# Mutating a minibinder against shikimate kinase

Target, shikimate kinase from Bacillota: MSSIVLIGFMGAGKTTVGKELVKKGFELIDTDAYIEACEKMSISDIFVQKGEDYFRQAETKALKTLLVQDKQFVISCGGGMPLREENRKLLKKLGMVVYLRIQPETVLARLKGDTTRPLLKGDDSGERVRTLMKQREAHYLSGADFVLDVDQKTSGELAEEIFKEF

Starting minibinder: METEVVKELKPNPLLPGIEFRVYQRKDGKWIALIFLGDKMPMAAVEFPPGDEPPTEEQAFEKALQ

Predicted starting complex, target first:
């Protein structure tokens, strides 16, 4: 059975859209939560104690495990999942890969919480976030079957569009 | 073990919602985590042993490589 796979940068609404799809009869898997359960460690502790390579291997193992189950899910992927070519191939074998694309300005606005003072052009942290998002977008695009811009749509609207394409 | 954490630092970040954490393992290596309003790190990077912890700028620069 074919799954729906949600990829994108953190803050794009992957889990929220996934929950809307549960209302349409899908079962939701959050890959980060799945890995935490398997390792009995938080993601942060895995990175600190075992390293990034270990975590990336755990991500690939999770995808392989889901493939052999041959069940239909909505899979909400951690933001780093599509960065490896091996994972992008596994995701496409799992089902329809949807890239939930969020604008950097939307992410940065959510971080500030207070909209009275926008980020200044010379604010290195905001520019660093923009640069990282741009660098990651090539991987998300390469792994995606369908791109959906999220910034002015509700999670319900996004889920409806995904369901129509599935 | 050499991967055991012996030091943890939480420098003040430049922006609200960005959290920067730095750890040093027993083997002397530094691990830097950057969080963007989520419990999941946006970036995780390693640095070689040294007397000074990496800065937020250094962590971002390495994450972009």
């Amino acid at each position: 059975m074919s799954s729906i796979v949600l990829i994108g940068f953190m803050g794009a609404g992957k889990t929220t859209v996934g929950k809307e799809l549960v209302k349409k009869g899908f079962e939701l898997i959050d890959t980060d939560a799945y890995i935490e359960a398997c390792e009995k460690m938080s993601i942060s502790d895995i990175f600190v104690q075992k390293g990034e390579d270990y975590f990336r291997q755990a991500e690939t193992k999770a995808l392989k495990t889901l493939l052999v189950q041959d069940k239909q899910f909505v899979i909400s992927c951690g933001g780093g999942m599509p960065l490896r070519e091996e994972n992008r191939k596994l995701l496409k074998k799992l089902g329809m890969v949807v890239y939930l694309r969020i604008q950097p300005e939307t992410v940065l606005a959510r971080l500030k919480g207070d909209t009275t003072r926008p980020l200044l052009k010379g604010d290195d942290s905001g520019e660093r976030v923009r640069t990282l998002m741009k660098q990651r977008e090539a991987h998300y695009l390469s792994g995606a079957d369908f791109v959906l811009d999220v910034d002015q749509k509700t999670s319900g609207e996004l889920a409806e569009e995904i369901f129509k394409e599935f | 073990m050499e991967t055991e954490v012996v030091k943890e630092l939480k420098p003040n970040p430049l922006l609200p919602g960005i959290e920067f954490r730095v750890y040093q393992r027993k083997d002397g290596k530094w691990i830097a985590l950057i969080f963007l309003g989520d419990k999941m790190p946006m970036a995780a990077v390693e640095f070689p042993p040294g007397d000074e912890p990496p800065t937020e700028e250094q962590a971002f620069e390495k994450a972009l490589q």

All structures described here, and every rise, fall or lack of change in affinity, were computed rather than measured.

## The central strands and adjoining loops

The first mutant combined p.Arg25Asp and p.Met42Tyr, and predicted affinity fell. Binder Arg25, on strand 2, had hydrogen-bonded to the backbone of target Val48, while Met42, on strand 4, had rested against target Phe9, Met10 and Leu132. The mutant could not be placed reliably, leaving the cause unclear. The starting design remained the parent sequence, which changed only when a mutant improved on it.

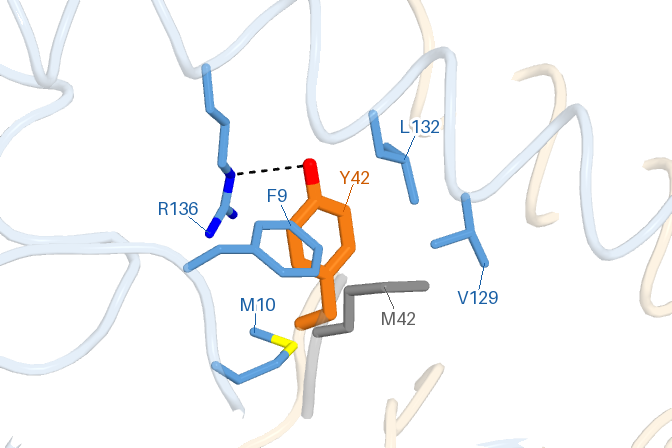
Binder p.Met42Tyr is shown with the old side chain gray, the new one orange, and target residues including Phe9, Met10 and Leu132 blue. In every panel, a dashed line is a polar contact in that particular model; only those that persist from model to model count as bonds in the text.

With p.Leu14Gly and p.Met40Gln, predicted affinity rose sharply, and both loop mutations were kept. Position 14 lost only marginal contacts. Met40 had lain against target Asp32 and Ile43; Gln40 hydrogen-bonded to target Asp32, Arg56, Glu59 and the Gly80 backbone while touching Ile43, Phe47 and Phe55. An amide both donates and accepts hydrogen bonds, which probably suited this charged pocket, although neither mutation was tested alone.

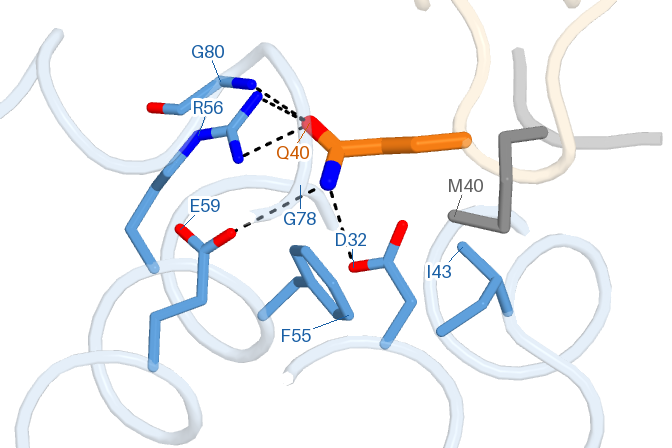
Binder p.Met40Gln is shown with target Asp32, Arg56 and Glu59.

Pairing p.Leu36Val with p.Pro41Phe made predicted affinity fall steeply. In the parent sequence, loop residue Leu36 touched target Phe9 and Val129, and Pro41 touched target Phe47. Valine has less reach and phenylalanine lacks proline's backbone constraint, but without a dependable model of the complex these explanations remained guesses.

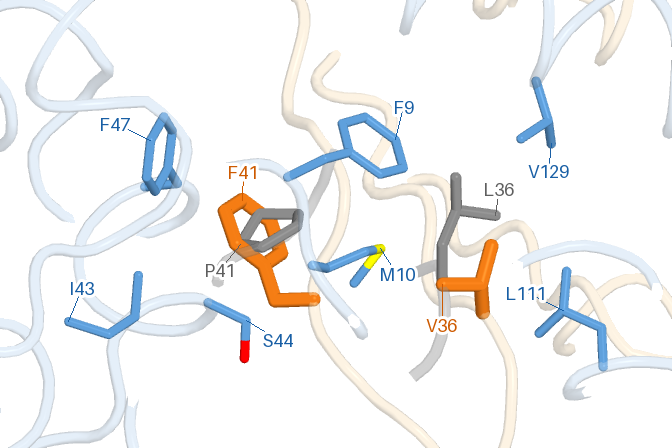
Binder p.Leu36Val and p.Pro41Phe appear with target Phe9, Phe47 and Val129.

The helix mutation p.Ala63Thr left predicted affinity essentially unchanged. Alanine had grazed target Leu132 and Gln135, and threonine grazed only Leu132, suggesting a peripheral position with room for either small residue.

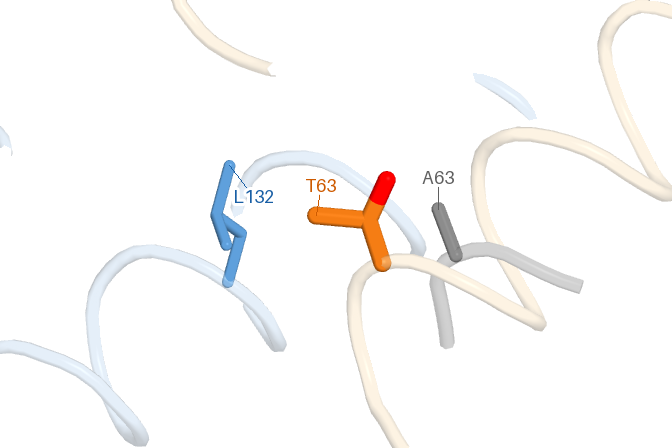
Binder p.Ala63Thr is drawn beside target Leu132.

After p.Gly14Asn and p.Gln40Arg, predicted affinity held about level. The binder shifted, and Arg40 exchanged glutamine's hydrogen bonds for salt bridges to target Asp30 and Glu36. Asn14 brushed target Lys112 and the stretch from Arg117 to Leu120. The new contacts may have offset those lost.

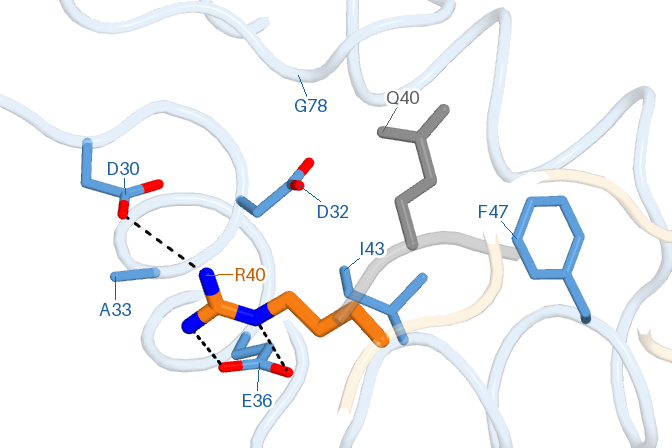
Binder p.Gln40Arg appears with target Asp30, Asp32 and Glu36.

The mutant carrying p.Lys39Gly and p.Pro41Leu showed a large fall in predicted affinity. Glycine gave up lysine's salt bridge to target Glu36 and its contact with target Ile43. Leu41 still reached target Phe47, but the binder moved and Gln40 lost its hydrogen bond to target Asp32. Adding glycine while removing proline may have loosened the loop.

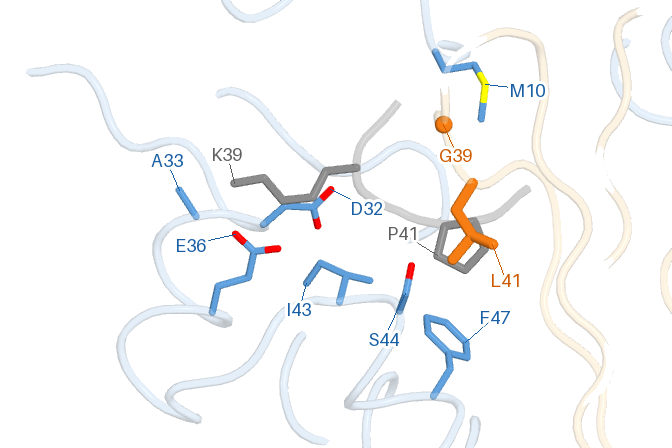
Binder p.Lys39Gly and p.Pro41Leu are shown with target Glu36, Ile43 and Phe47.

## Around the central contacts

On its own, p.Ile18Leu made predicted affinity rise, and it joined the parent sequence. This loop residue only skimmed target Leu111 before, and Leu111 and Ser125 afterwards. Nearby, binder Pro13 and Pro16 gained contacts with target Arg117 and Thr115, respectively. Moving the side chain's branch point may therefore have helped indirectly, by letting the loop settle differently.

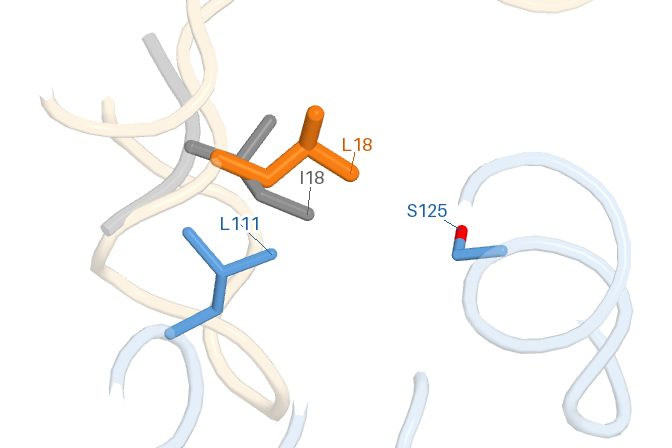
Binder p.Ile18Leu is drawn with target Leu111 and Ser125.

With p.Lys39Tyr, predicted affinity fell. Tyrosine stayed against target Ile43 but, being uncharged, could not replace the salt bridge to target Glu36. This single mutation suggested that lysine's positive charge was useful here.

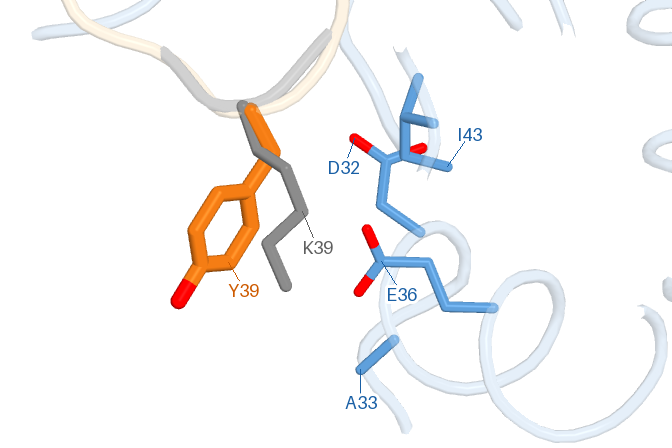
Binder p.Lys39Tyr appears beside target Glu36 and Ile43.

Together, p.Phe35Tyr and p.Phe60Tyr made little difference to predicted affinity. On strand 3, Tyr35 turned a faint contact with target Ser44 into a hydrogen bond, while helix residue 60 stayed against target Arg128. A new hydrogen bond need not help, since its partners must give up bonds to water.

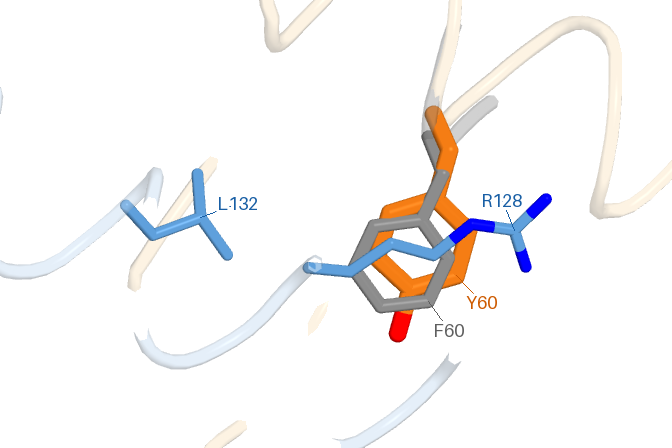
Binder p.Phe60Tyr is shown with target Arg128 and Leu132.

Combining p.Pro16Thr and p.Pro41Leu brought a steep fall in predicted affinity. The binder shifted, and loop position 16 traded target Lys112 and Thr115 for Leu120. Leucine again preserved the contact with target Phe47, hinting that Pro41 mattered for loop shape, though it was never mutated alone.

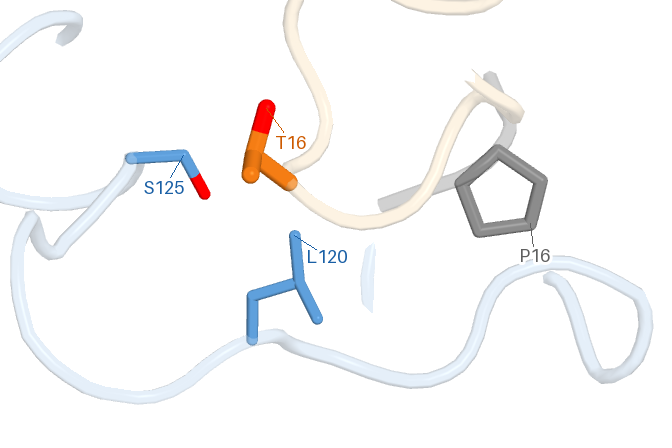
Binder p.Pro16Thr appears with target Leu120 and Ser125, the old binder superimposed on the new pose.

Combining p.Thr3Phe and p.Pro48Asp brought a rise in predicted affinity, and both loop mutations were carried forward. Thr3 had touched target Val48; Phe3 instead lay against target Gln49, and their backbones hydrogen-bonded. Binder position 48 made no lasting contact before or after. Phe3 offered the more visible explanation, but an indirect effect of Asp48 could not be excluded.

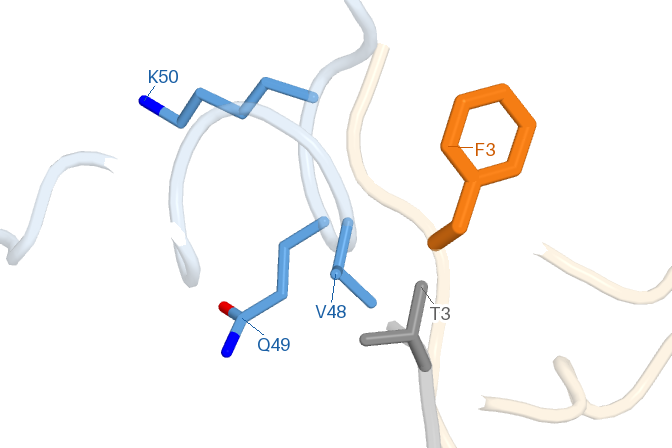
Binder p.Thr3Phe appears with target Val48, Gln49 and Lys50, the old binder superimposed on the new pose.

## The surface around target Phe9 and Leu132

For p.Arg25Tyr with p.Leu36Asp, predicted affinity fell sharply. Tyr25 retained the hydrogen bond to the backbone of target Val48. Leu36 had nestled among target Phe9, Met10 and Leu111, whereas Asp36 reached only Met10 and the binder shifted. Placing a charge against this nonpolar patch was plausibly the greater cost.

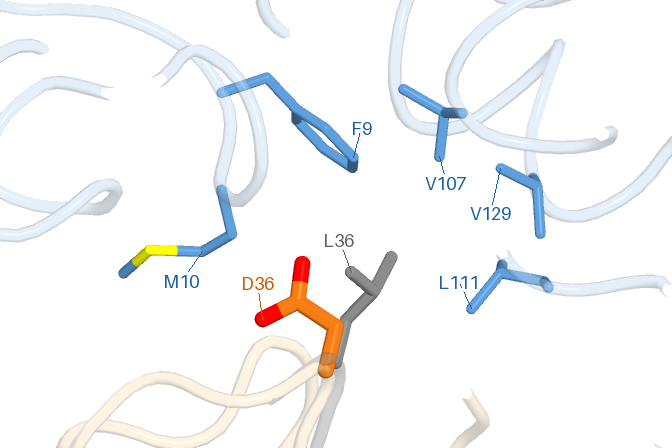
Binder p.Leu36Asp is drawn with target Phe9, Met10 and Leu111.

Near the end of the binder's helix, p.Leu64Lys caused predicted affinity to fall. Lysine kept the contact with target Thr131, and its backbone still bonded to target Gln135, but it lost leucine's packing against target Arg128 and Leu132. A branched, nonpolar side chain apparently fitted better.

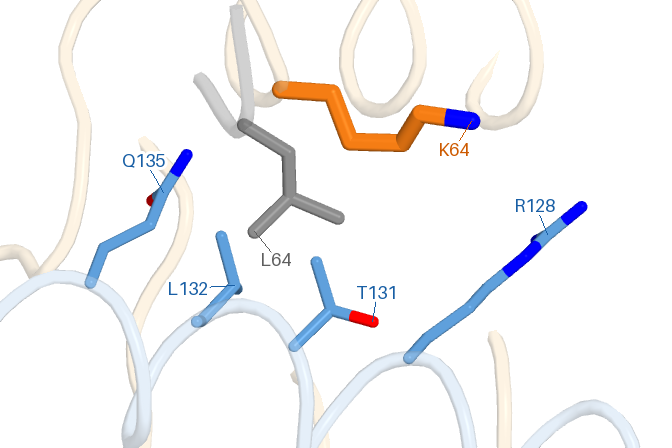
Binder p.Leu64Lys is shown with target Arg128, Thr131, Leu132 and Gln135.

The mutation p.Leu18Phe produced a large fall in predicted affinity. In the parent sequence, Leu18 now sat against target Leu111 and Val129; phenylalanine met Ser125, Val129 and Leu132 instead. Neighboring binder Gly17 lost its backbone hydrogen bond to target Leu111, so the larger ring may have displaced the loop.

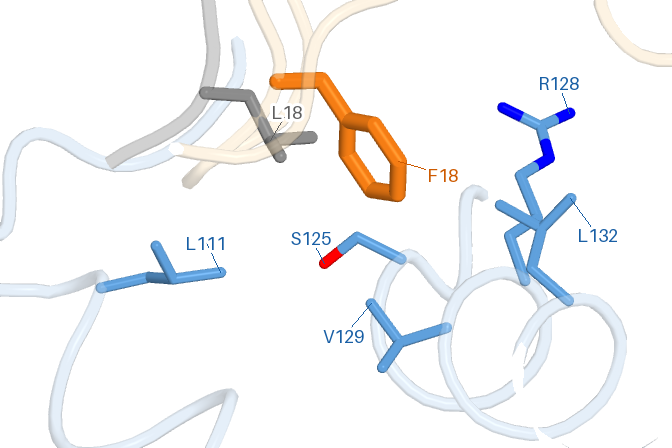
Binder p.Leu18Phe appears with target Leu111, Val129 and Leu132.

When p.Phe3Ile accompanied p.Met42Tyr, predicted affinity fell a long way. Ile3 lost hold of target Gln49. Tyr42 kept its contacts with target Phe9 and Leu132 and added a hydrogen bond to the latter's backbone, but no longer touched target Val129. Both mutants containing Tyr42 fared worse, consistent with a preference for flexible methionine, although each carried another mutation.

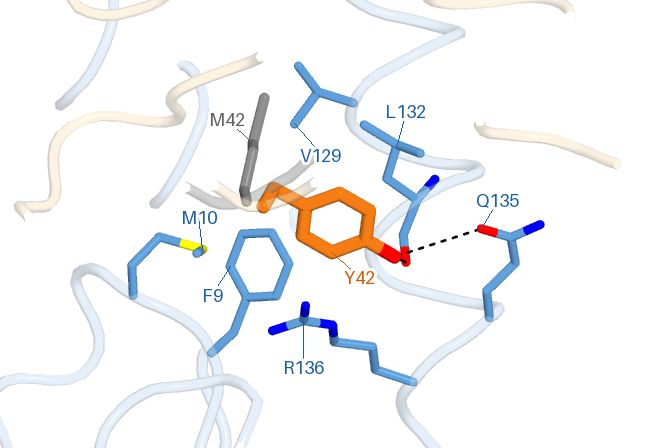
Binder p.Met42Tyr is drawn with target Phe9, Val129, Leu132 and Arg136.

## The polar pocket and the binder's helix

With p.Gln40Phe and p.Glu56Gln, predicted affinity fell steeply. Helix position 56 kept its hydrogen bond to target Ser125. Phe40 lay against target Asp32, Glu36 and Ile43, but its ring could not reproduce glutamine's hydrogen bonds, making it the likelier cause.

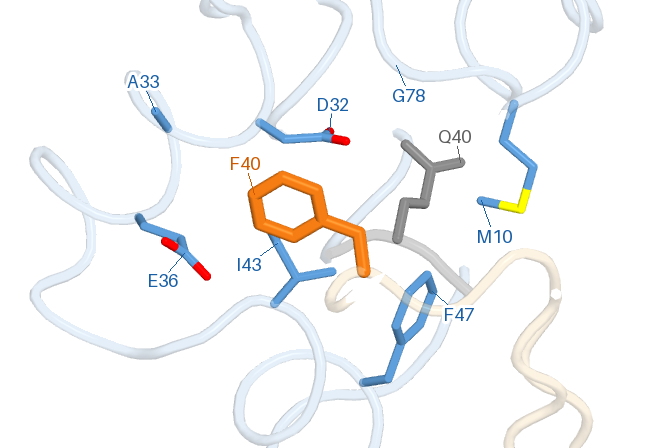
Binder p.Gln40Phe is shown with target Asp32, Glu36 and Ile43.

The pair p.Phe3Val and p.Gln40Arg led to a fall in predicted affinity. Val3 touched target Val48 in place of Gln49. Arg40 again formed salt bridges to target Asp30 and Glu36 as the binder shifted. Since arginine had been tolerated alongside Asn14, the loss might have reflected position 3 or the different sequence background.

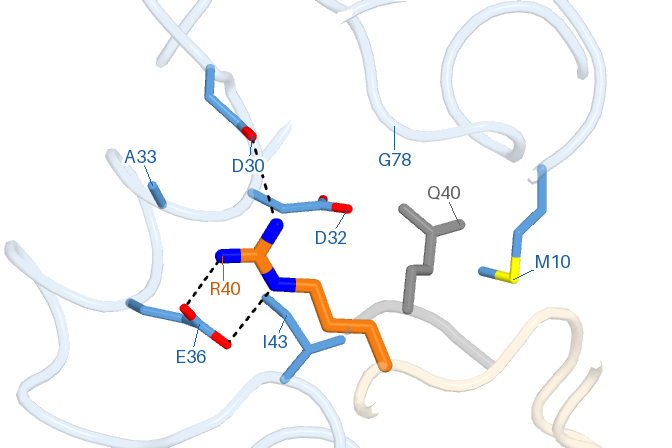
Binder p.Gln40Arg is drawn beside target Asp30, Asp32 and Glu36.

Introducing p.Asp38Tyr and p.Phe60Ile made predicted affinity fall sharply. Loop position 38 still touched target Met10 and also reached Gly11. On the helix, Phe60 had spanned target Arg128 and Val129, whereas isoleucine reached only Arg128. The earlier tolerance of Tyr60 suggested that an aromatic ring mattered, though Tyr38 could also have contributed to the fall.

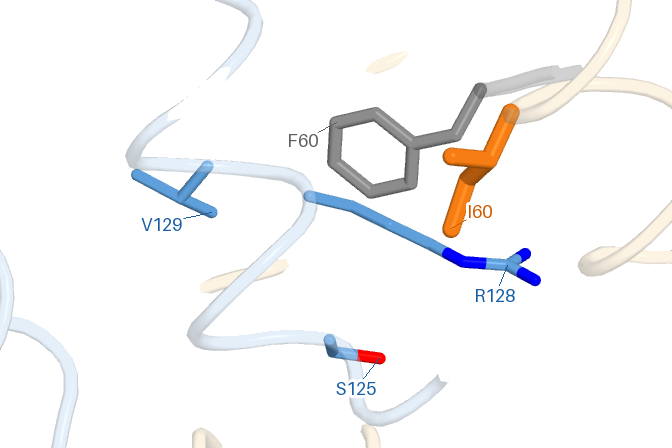
Binder p.Phe60Ile appears with target Ser125, Arg128 and Val129.

## The whole interface

The best design carried p.Thr3Phe, p.Leu14Gly, p.Ile18Leu, p.Met40Gln and p.Pro48Asp. Its interface was modelled with confidence, and its predicted affinity stood far above that of the starting design.

Final sequence: MEFEVVKELKPNPGLPGLEFRVYQRKDGKWIALIFLGDKQPMAAVEFDPGDEPPTEEQAFEKALQ

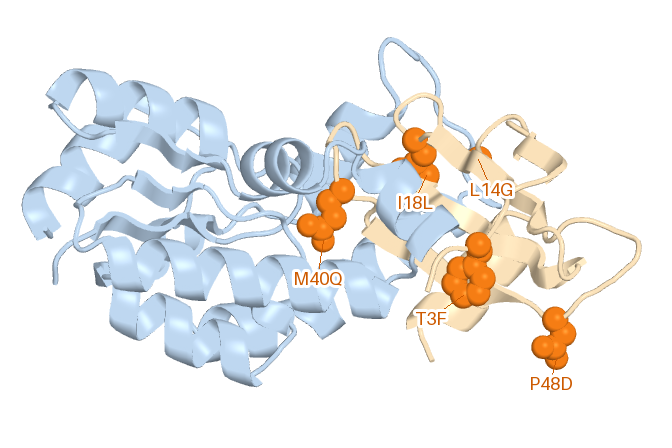
The final complex shows the target in pale blue and the binder in pale orange, with mutated side chains as orange spheres.

On the target's polar side, the predictions favored binder Gln40 for hydrogen bonding to target Asp32, Arg56 and Glu59, flanked by positively charged Lys39 at target Glu36 and rigid Pro41 at target Phe47. Across target Phe9, Leu111, Val129 and Leu132, they favored moderately sized nonpolar side chains: binder Leu18, Leu36, Met42 and Leu64. Aromatic rings appeared to suit binder position 3, beside target Gln49, and position 60, beside target Arg128. Binder Tyr23, Ile31 and Leu33 covered target Val48 but were never varied.

The predictions argued against charges at binder positions 36 and 64, aromatic rings at 18, 39, 40 and 42, and replacing Pro41. Single mutations supported the preferences at 18, 39 and 64; the others were inferred from paired mutations and were less certain.